Substitutions in a minibinder against a tail completion protein

The target is a tail completion protein, possibly a single domain of it. Its binding site is a face of β-strands bordered by loops, where nonpolar side chains lie among polar and charged ones.

Target sequence: MSNTLIRKALNSVVEELSASLSTNQRPIKVNWENVKGDHANGNGVYLEPYLLPAPTQFVGFQQKGRIYAGVYQVAVVFPAGAGTQYASELADAIATSAKWQGVKIAGAAFQLQDAPYTSSVIEDIDRARIVVSVLYNCCA

The starting design is a 64-residue minibinder that meets this site with two helices: NSPQYKRFRLALIEVYDKLMKKLKRLKKALKDSSDGDEADYIIRQIGITLFQLKVVSELIEIYQ

Helix 1 reaches from target Tyr50 and Arg129 across to Tyr117 and Asp114, while helix 2 lies against target Leu52, Ala69, Gly70 and Gln113. All structures and binding outcomes here are computed predictions, with no experiment behind them. Each round makes one substitution in the current lead, the best design so far, and compares the two.

The first round makes R7I in helix 1, and the variant is predicted to perform better against the target than the starting design. Binder Arg7 forms a salt bridge with target Asp124, but it also lies against the positively charged target Arg129. Ile7 gives up the salt bridge and rests against target Ile122 and Arg129, while binder Phe8 gains contact with target Ala75 and Val131. Relief of charge repulsion and added nonpolar packing probably outweigh the lost ion pair. R7I is carried forward.

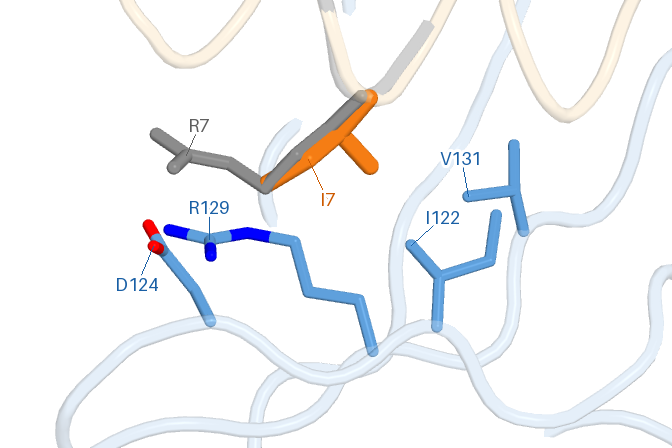
R7I with target Ile122, Asp124, Arg129 and Val131, showing the old side chain in gray, the new one in orange and target residues in blue. Throughout, dashed lines are the polar contacts of just the one model drawn; a bond that most other predictions lack is treated as absent in the text.

By the model's reckoning, I7V gives about as good a binder as the current lead. Valine is one carbon smaller than isoleucine but still reaches target Ile122 and Arg129, so either branched side chain appears sufficient. A tie leaves the lead in place, and Ile7 stays.

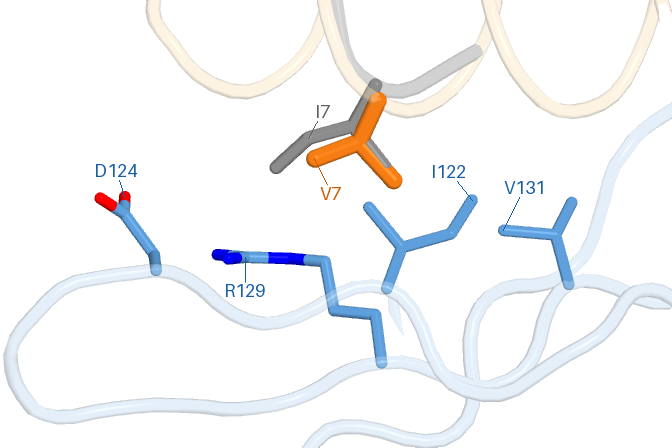
I7V with target Ile122, Asp124, Arg129 and Val131.

Y5L, also in helix 1, seems to leave predicted affinity intact. Binder Tyr5 both touches target Tyr50 and hydrogen-bonds to it. Leucine keeps the packing without the bond, which suggests that the bond adds little. The lead retains Tyr5.

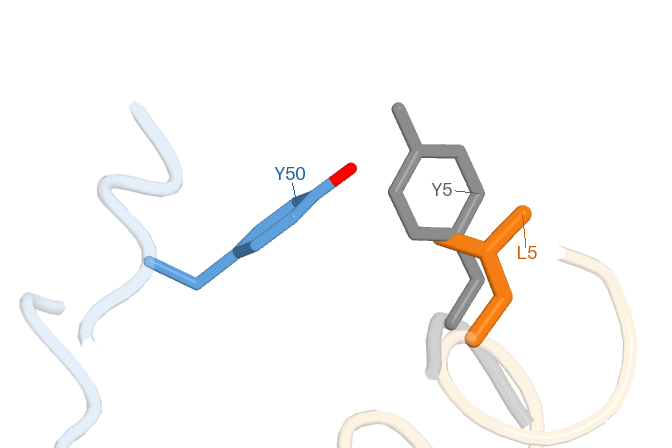
Y5L beside target Tyr50.

If Q52N in helix 2 is tested, it is expected to come out ahead of the current lead. Binder Gln52 hydrogen-bonds to the backbone of target Gln113 and lies against that residue and target Leu135. Asn52 keeps both neighbours and bonds to the Gln113 side chain instead. Binder Phe51 now also meets target Gln113, and binder Leu19 meets target Tyr117, although binder Phe8 loses target Ala75. The shorter amide may let the helices settle closer at this end of the site. Q52N joins the lead.

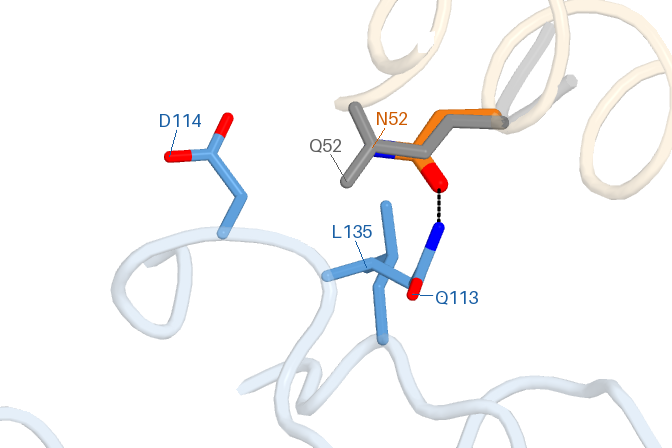
Q52N with target Gln113, Asp114 and Leu135.

When K22T is applied to helix 1, the modelled hold on the target stays much the same. Binder Lys22 forms a salt bridge with target Asp114, whereas threonine finds no lasting partner. Ion pairs exposed to water often contribute little net energy, which may be the case here. Lys22 is kept.

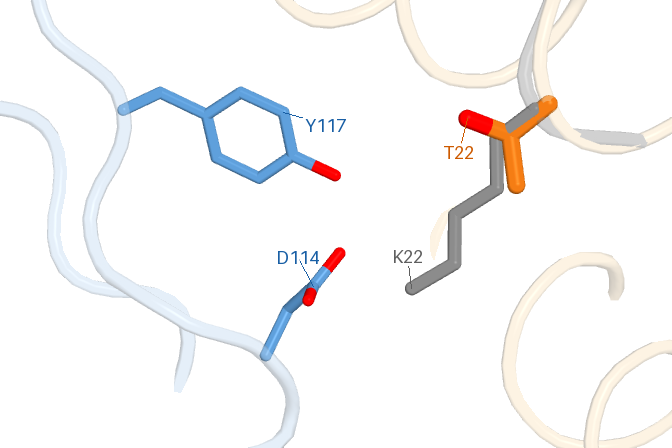
K22T with target Asp114 and Tyr117.

Against the target, the Q4R variant is predicted to perform on par with the current lead. Binder Gln4, early in helix 1, only grazes target Glu48. Arginine lies against it and forms a salt bridge, and binder Phe8 regains target Ala75. The cost of ordering and desolvating a long charged side chain may cancel these gains, and the substitution is not adopted.

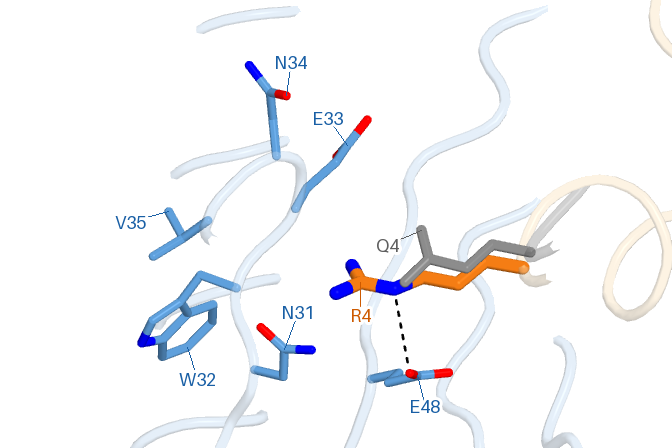
Q4R with target Glu48 and the stretch from Asn31 to Val35.

The model rates V15W a far weaker binder than the current lead. Binder Val15, midway along helix 1, fits against target Tyr117 and Leu135. Tryptophan keeps these and adds target Val71 and Ser133, but contacts farther along the helix give way. Binder Lys18 loses its hydrogen bond to the target Thr118 backbone, binder Leu19 leaves target Tyr117, and binder Lys22 parts from target Asp114. The bulky ring probably props the helix away from the surface, so the lead keeps Val15.

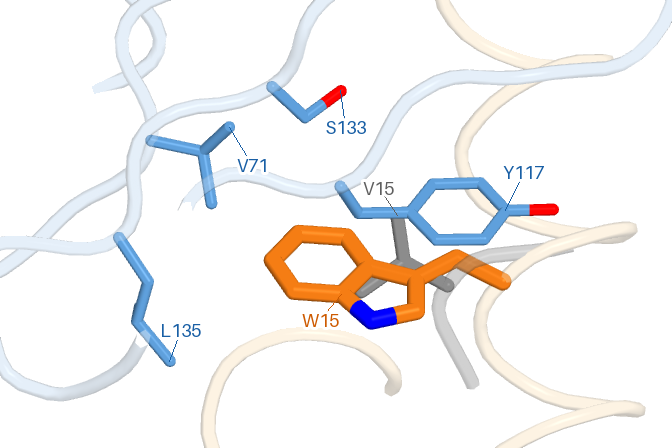
V15W with target Val71, Tyr117, Ser133 and Leu135.

F8I in helix 1 appears to enhance predicted affinity. Like Phe8, binder Ile8 sits against target Tyr50 and Gln73 and hydrogen-bonds to Gln73 through its own backbone, but it also reaches target Leu52. On helix 2, contact with target Ala54 passes from binder Leu59 to Val55. A branched aliphatic side chain may fit this part of the strands more closely than a flat ring. F8I is carried forward alongside R7I and Q52N.

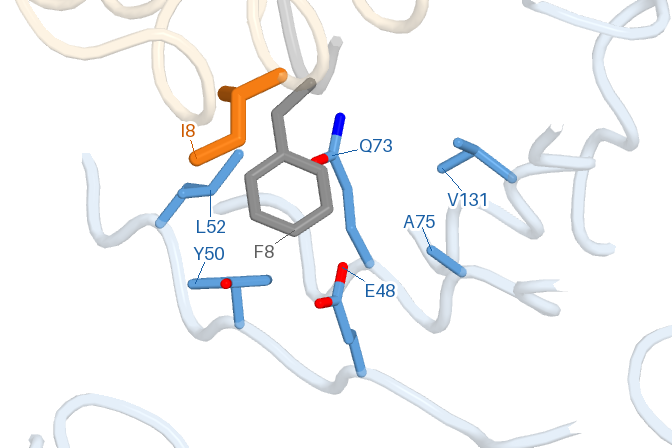
F8I with target Glu48, Tyr50, Leu52, Gln73, Ala75 and Val131.

Put to the test, E14L is expected to fall far behind the current lead. Binder Glu14, in helix 1, rests against target Ser119 and hydrogen-bonds to both the backbone and the side chain of target Ser120. The leucine variant cannot be placed reliably on the target, so its contacts are unknown. A likely cause is that a hydrocarbon side chain offers this polar loop no hydrogen-bond acceptor. Glu14 stays.

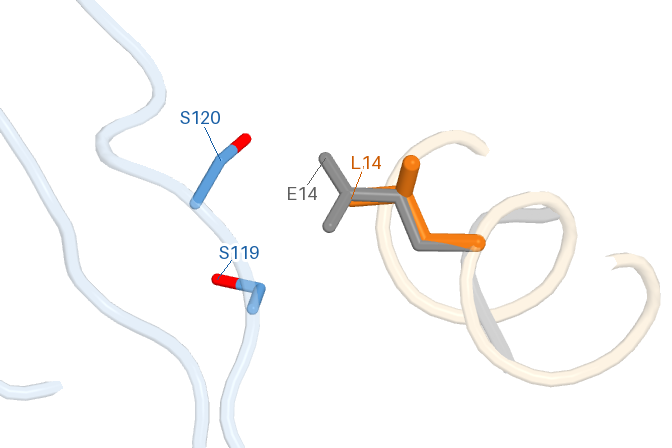
E14L laid onto the earlier design's pose, with target Ser119 and Ser120.

With E14S at the same position, binding is predicted to weaken sharply. Again no trustworthy arrangement of the complex emerges. Serine can form hydrogen bonds, but it is short and uncharged. Taken with the leucine result, this suggests that the loop around target Ser120 needs the reach and carboxylate of glutamate, which the lead retains.

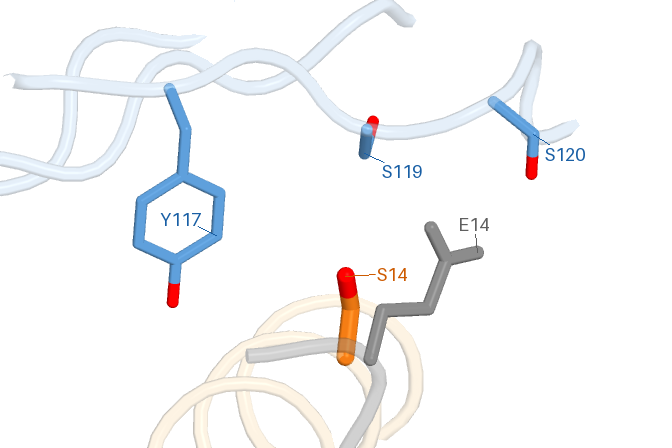
E14S with target Tyr117, Ser119 and Ser120.

The L12Y variant performs far worse than the current lead in the predictions. Binder Leu12, in helix 1, covers the nonpolar pair of target Leu52 and Val71. With tyrosine, the position of the binder becomes uncertain. The larger ring and its hydroxyl plausibly cannot be accommodated on that patch, and Leu12 is kept.

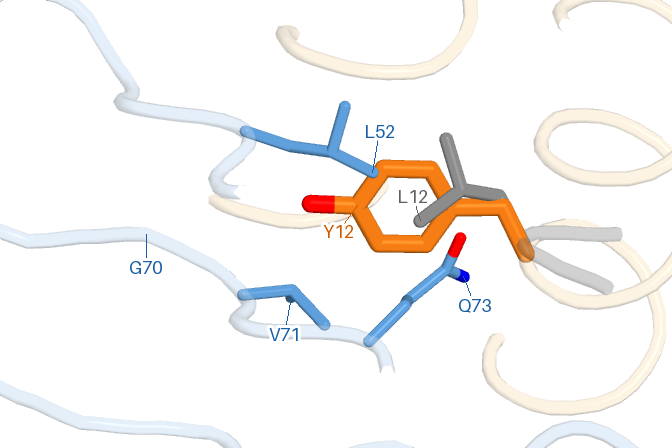
L12Y with target Leu52, Gly70, Val71 and Gln73.

By the model's estimate, K54E in helix 2 binds about as well as the current lead. Binder Lys54 only brushes target Gln57, and glutamate makes no persistent contact. Tolerance of a charge reversal suggests that this position lies outside the working interface. The lead is unchanged.

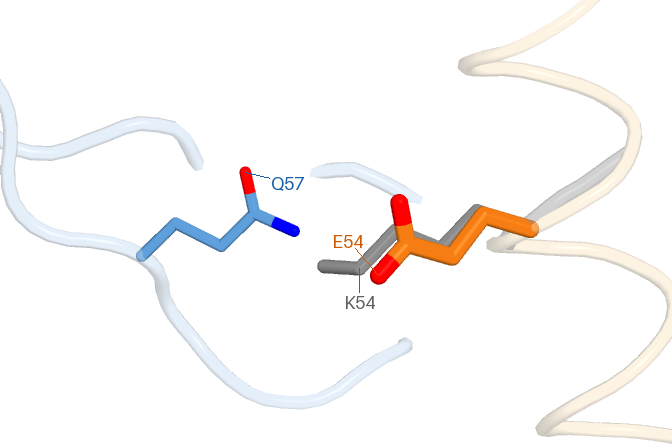
K54E beside target Gln57.

L59I in helix 2 seems to preserve computed affinity. Binder Leu59 lies on target Leu52, Gly70 and Val71, and isoleucine extends this to target Pro53 and Ala54. Nearby, binder Val55 exchanges target Ala54 for Ala69, and binder Glu58 settles against target Pro55. The broader contact apparently amounts to an equivalent fit, so Leu59 remains.

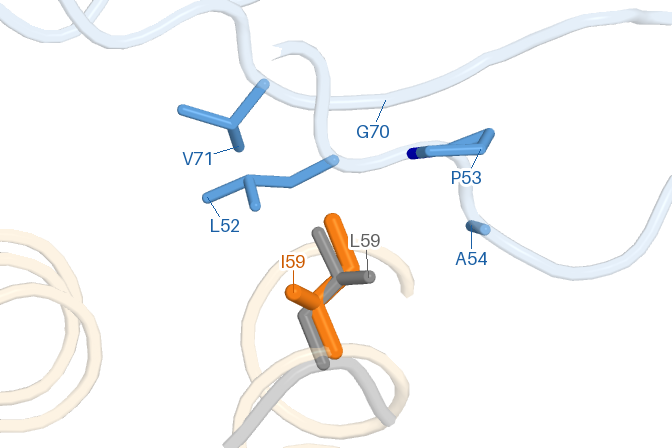
L59I with target Leu52, Pro53, Ala54, Gly70 and Val71.

If L19P is tested, the prediction is that it will trail the current lead by a wide margin. Binder Leu19 touches target Tyr117, whereas proline holds no stable contact with the target. Binder Lys18 also loses its bond to the target Thr118 backbone, although binder Glu14 gains packing and a hydrogen bond with target Tyr117. Proline lacks the backbone amide hydrogen that a helix relies on, so it probably distorts helix 1. The lead keeps Leu19.

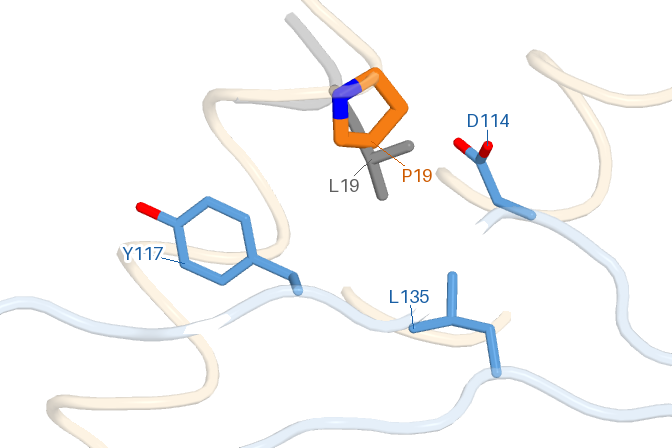
L19P with target Asp114, Tyr117 and Leu135.

When L59F is applied, the grip on the target is expected to weaken. Binder Phe59 keeps target Leu52 and Val71 and adds Pro53 and Ala54, as isoleucine does, but it loses target Gly70. Binder Val55 also leaves target Ala54 and Gly70, and the backbone of binder Ile8 loses its bond to target Gln73. The ring seems too large to fit without displacing its neighbours, and it is not adopted.

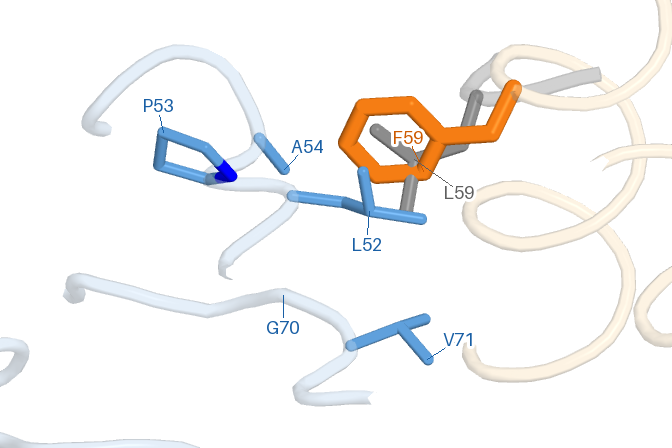
L59F with target Leu52, Pro53, Ala54, Gly70 and Val71.

Against the target, K18F in helix 1 is computed to perform on par with the current lead. Phenylalanine lies against target Tyr117, as binder Lys18 does, but drops the hydrogen bond to the target Thr118 backbone. Binder Glu14 meanwhile gains packing and a hydrogen bond with target Tyr117, which may compensate. Lys18 stays.

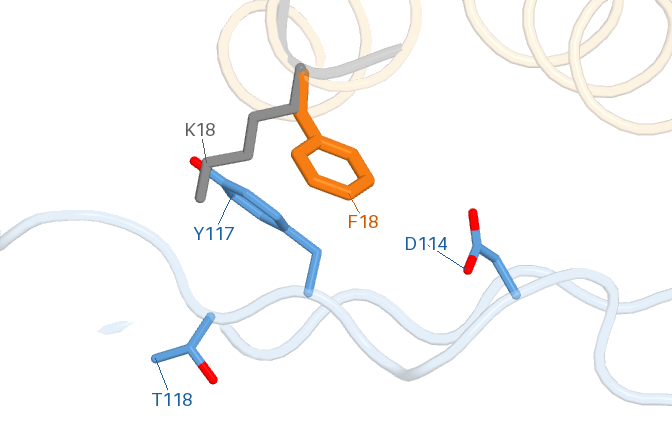
K18F with target Asp114, Tyr117 and Thr118.

The model judges E58D, in helix 2, a far weaker binder than the current lead. Binder Glu58 makes only glancing contact with target Ala54 and Pro55, yet the aspartate variant has no dependable placement on the target. The contacts do not explain so large an effect, though the lower helix propensity of aspartate may contribute. Glu58 is retained.

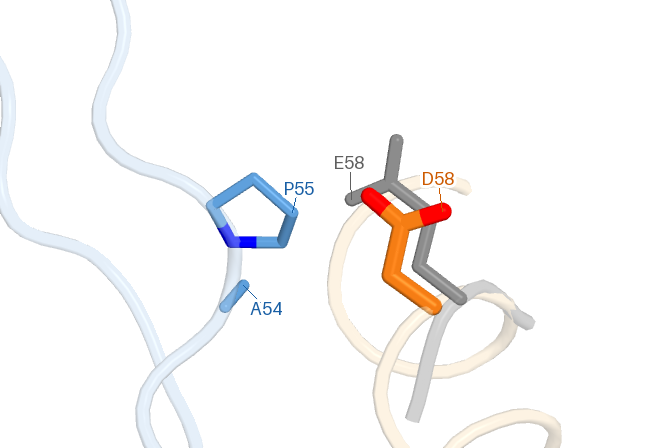
E58D laid onto the earlier design's pose, with target Ala54 and Pro55.

K54Q appears to leave predicted affinity about where it is. Glutamine skims target Gln57 just as binder Lys54 does. Positive, negative and neutral side chains thus fare alike here, consistent with a peripheral position, and the lead keeps Lys54.

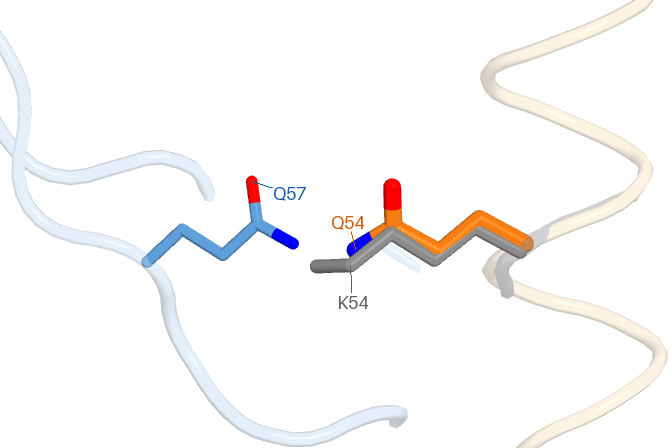
K54Q beside target Gln57.

The best design of the series carries R7I, F8I and Q52N. Its interface is modelled with confidence, and it is predicted to bind far better than the starting design.

Final sequence: NSPQYKIIRLALIEVYDKLMKKLKRLKKALKDSSDGDEADYIIRQIGITLFNLKVVSELIEIYQ

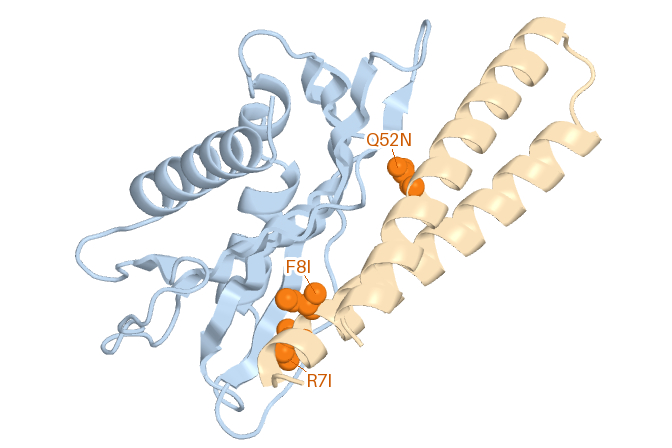
The whole final complex, with the target in pale blue, the binder in pale orange and the side chains that differ from the start as orange spheres.

For this target, the predictions favor aliphatic side chains of moderate size across the strands. On helix 1, binder Ile8 and Leu12 cover target Tyr50, Leu52, Val71 and Gln73, binder Ala11 sits on target Val131, and binder Val15 and Leu19 meet target Tyr117. On helix 2, binder Phe51, Val55, Leu59 and Tyr63 extend the nonpolar surface, with isoleucine serving equally well at position 59. Beside target Arg129, binder position 7 does best with an uncharged, branched residue, either isoleucine or valine.

Among polar binder residues, the predictions favor glutamate at 14 for target Ser120, asparagine at 52 for target Gln113 and, for less clear reasons, glutamate over aspartate at 58. Binder positions 4, 5, 18, 22 and 54 tolerate the substitutions tried, and a salt bridge at 4 or 22 makes little difference. The predictions argue against aromatic rings in place of the aliphatic residues at 8, 12, 15 and 59, against a positive charge next to target Arg129, and against proline in the middle of helix 1.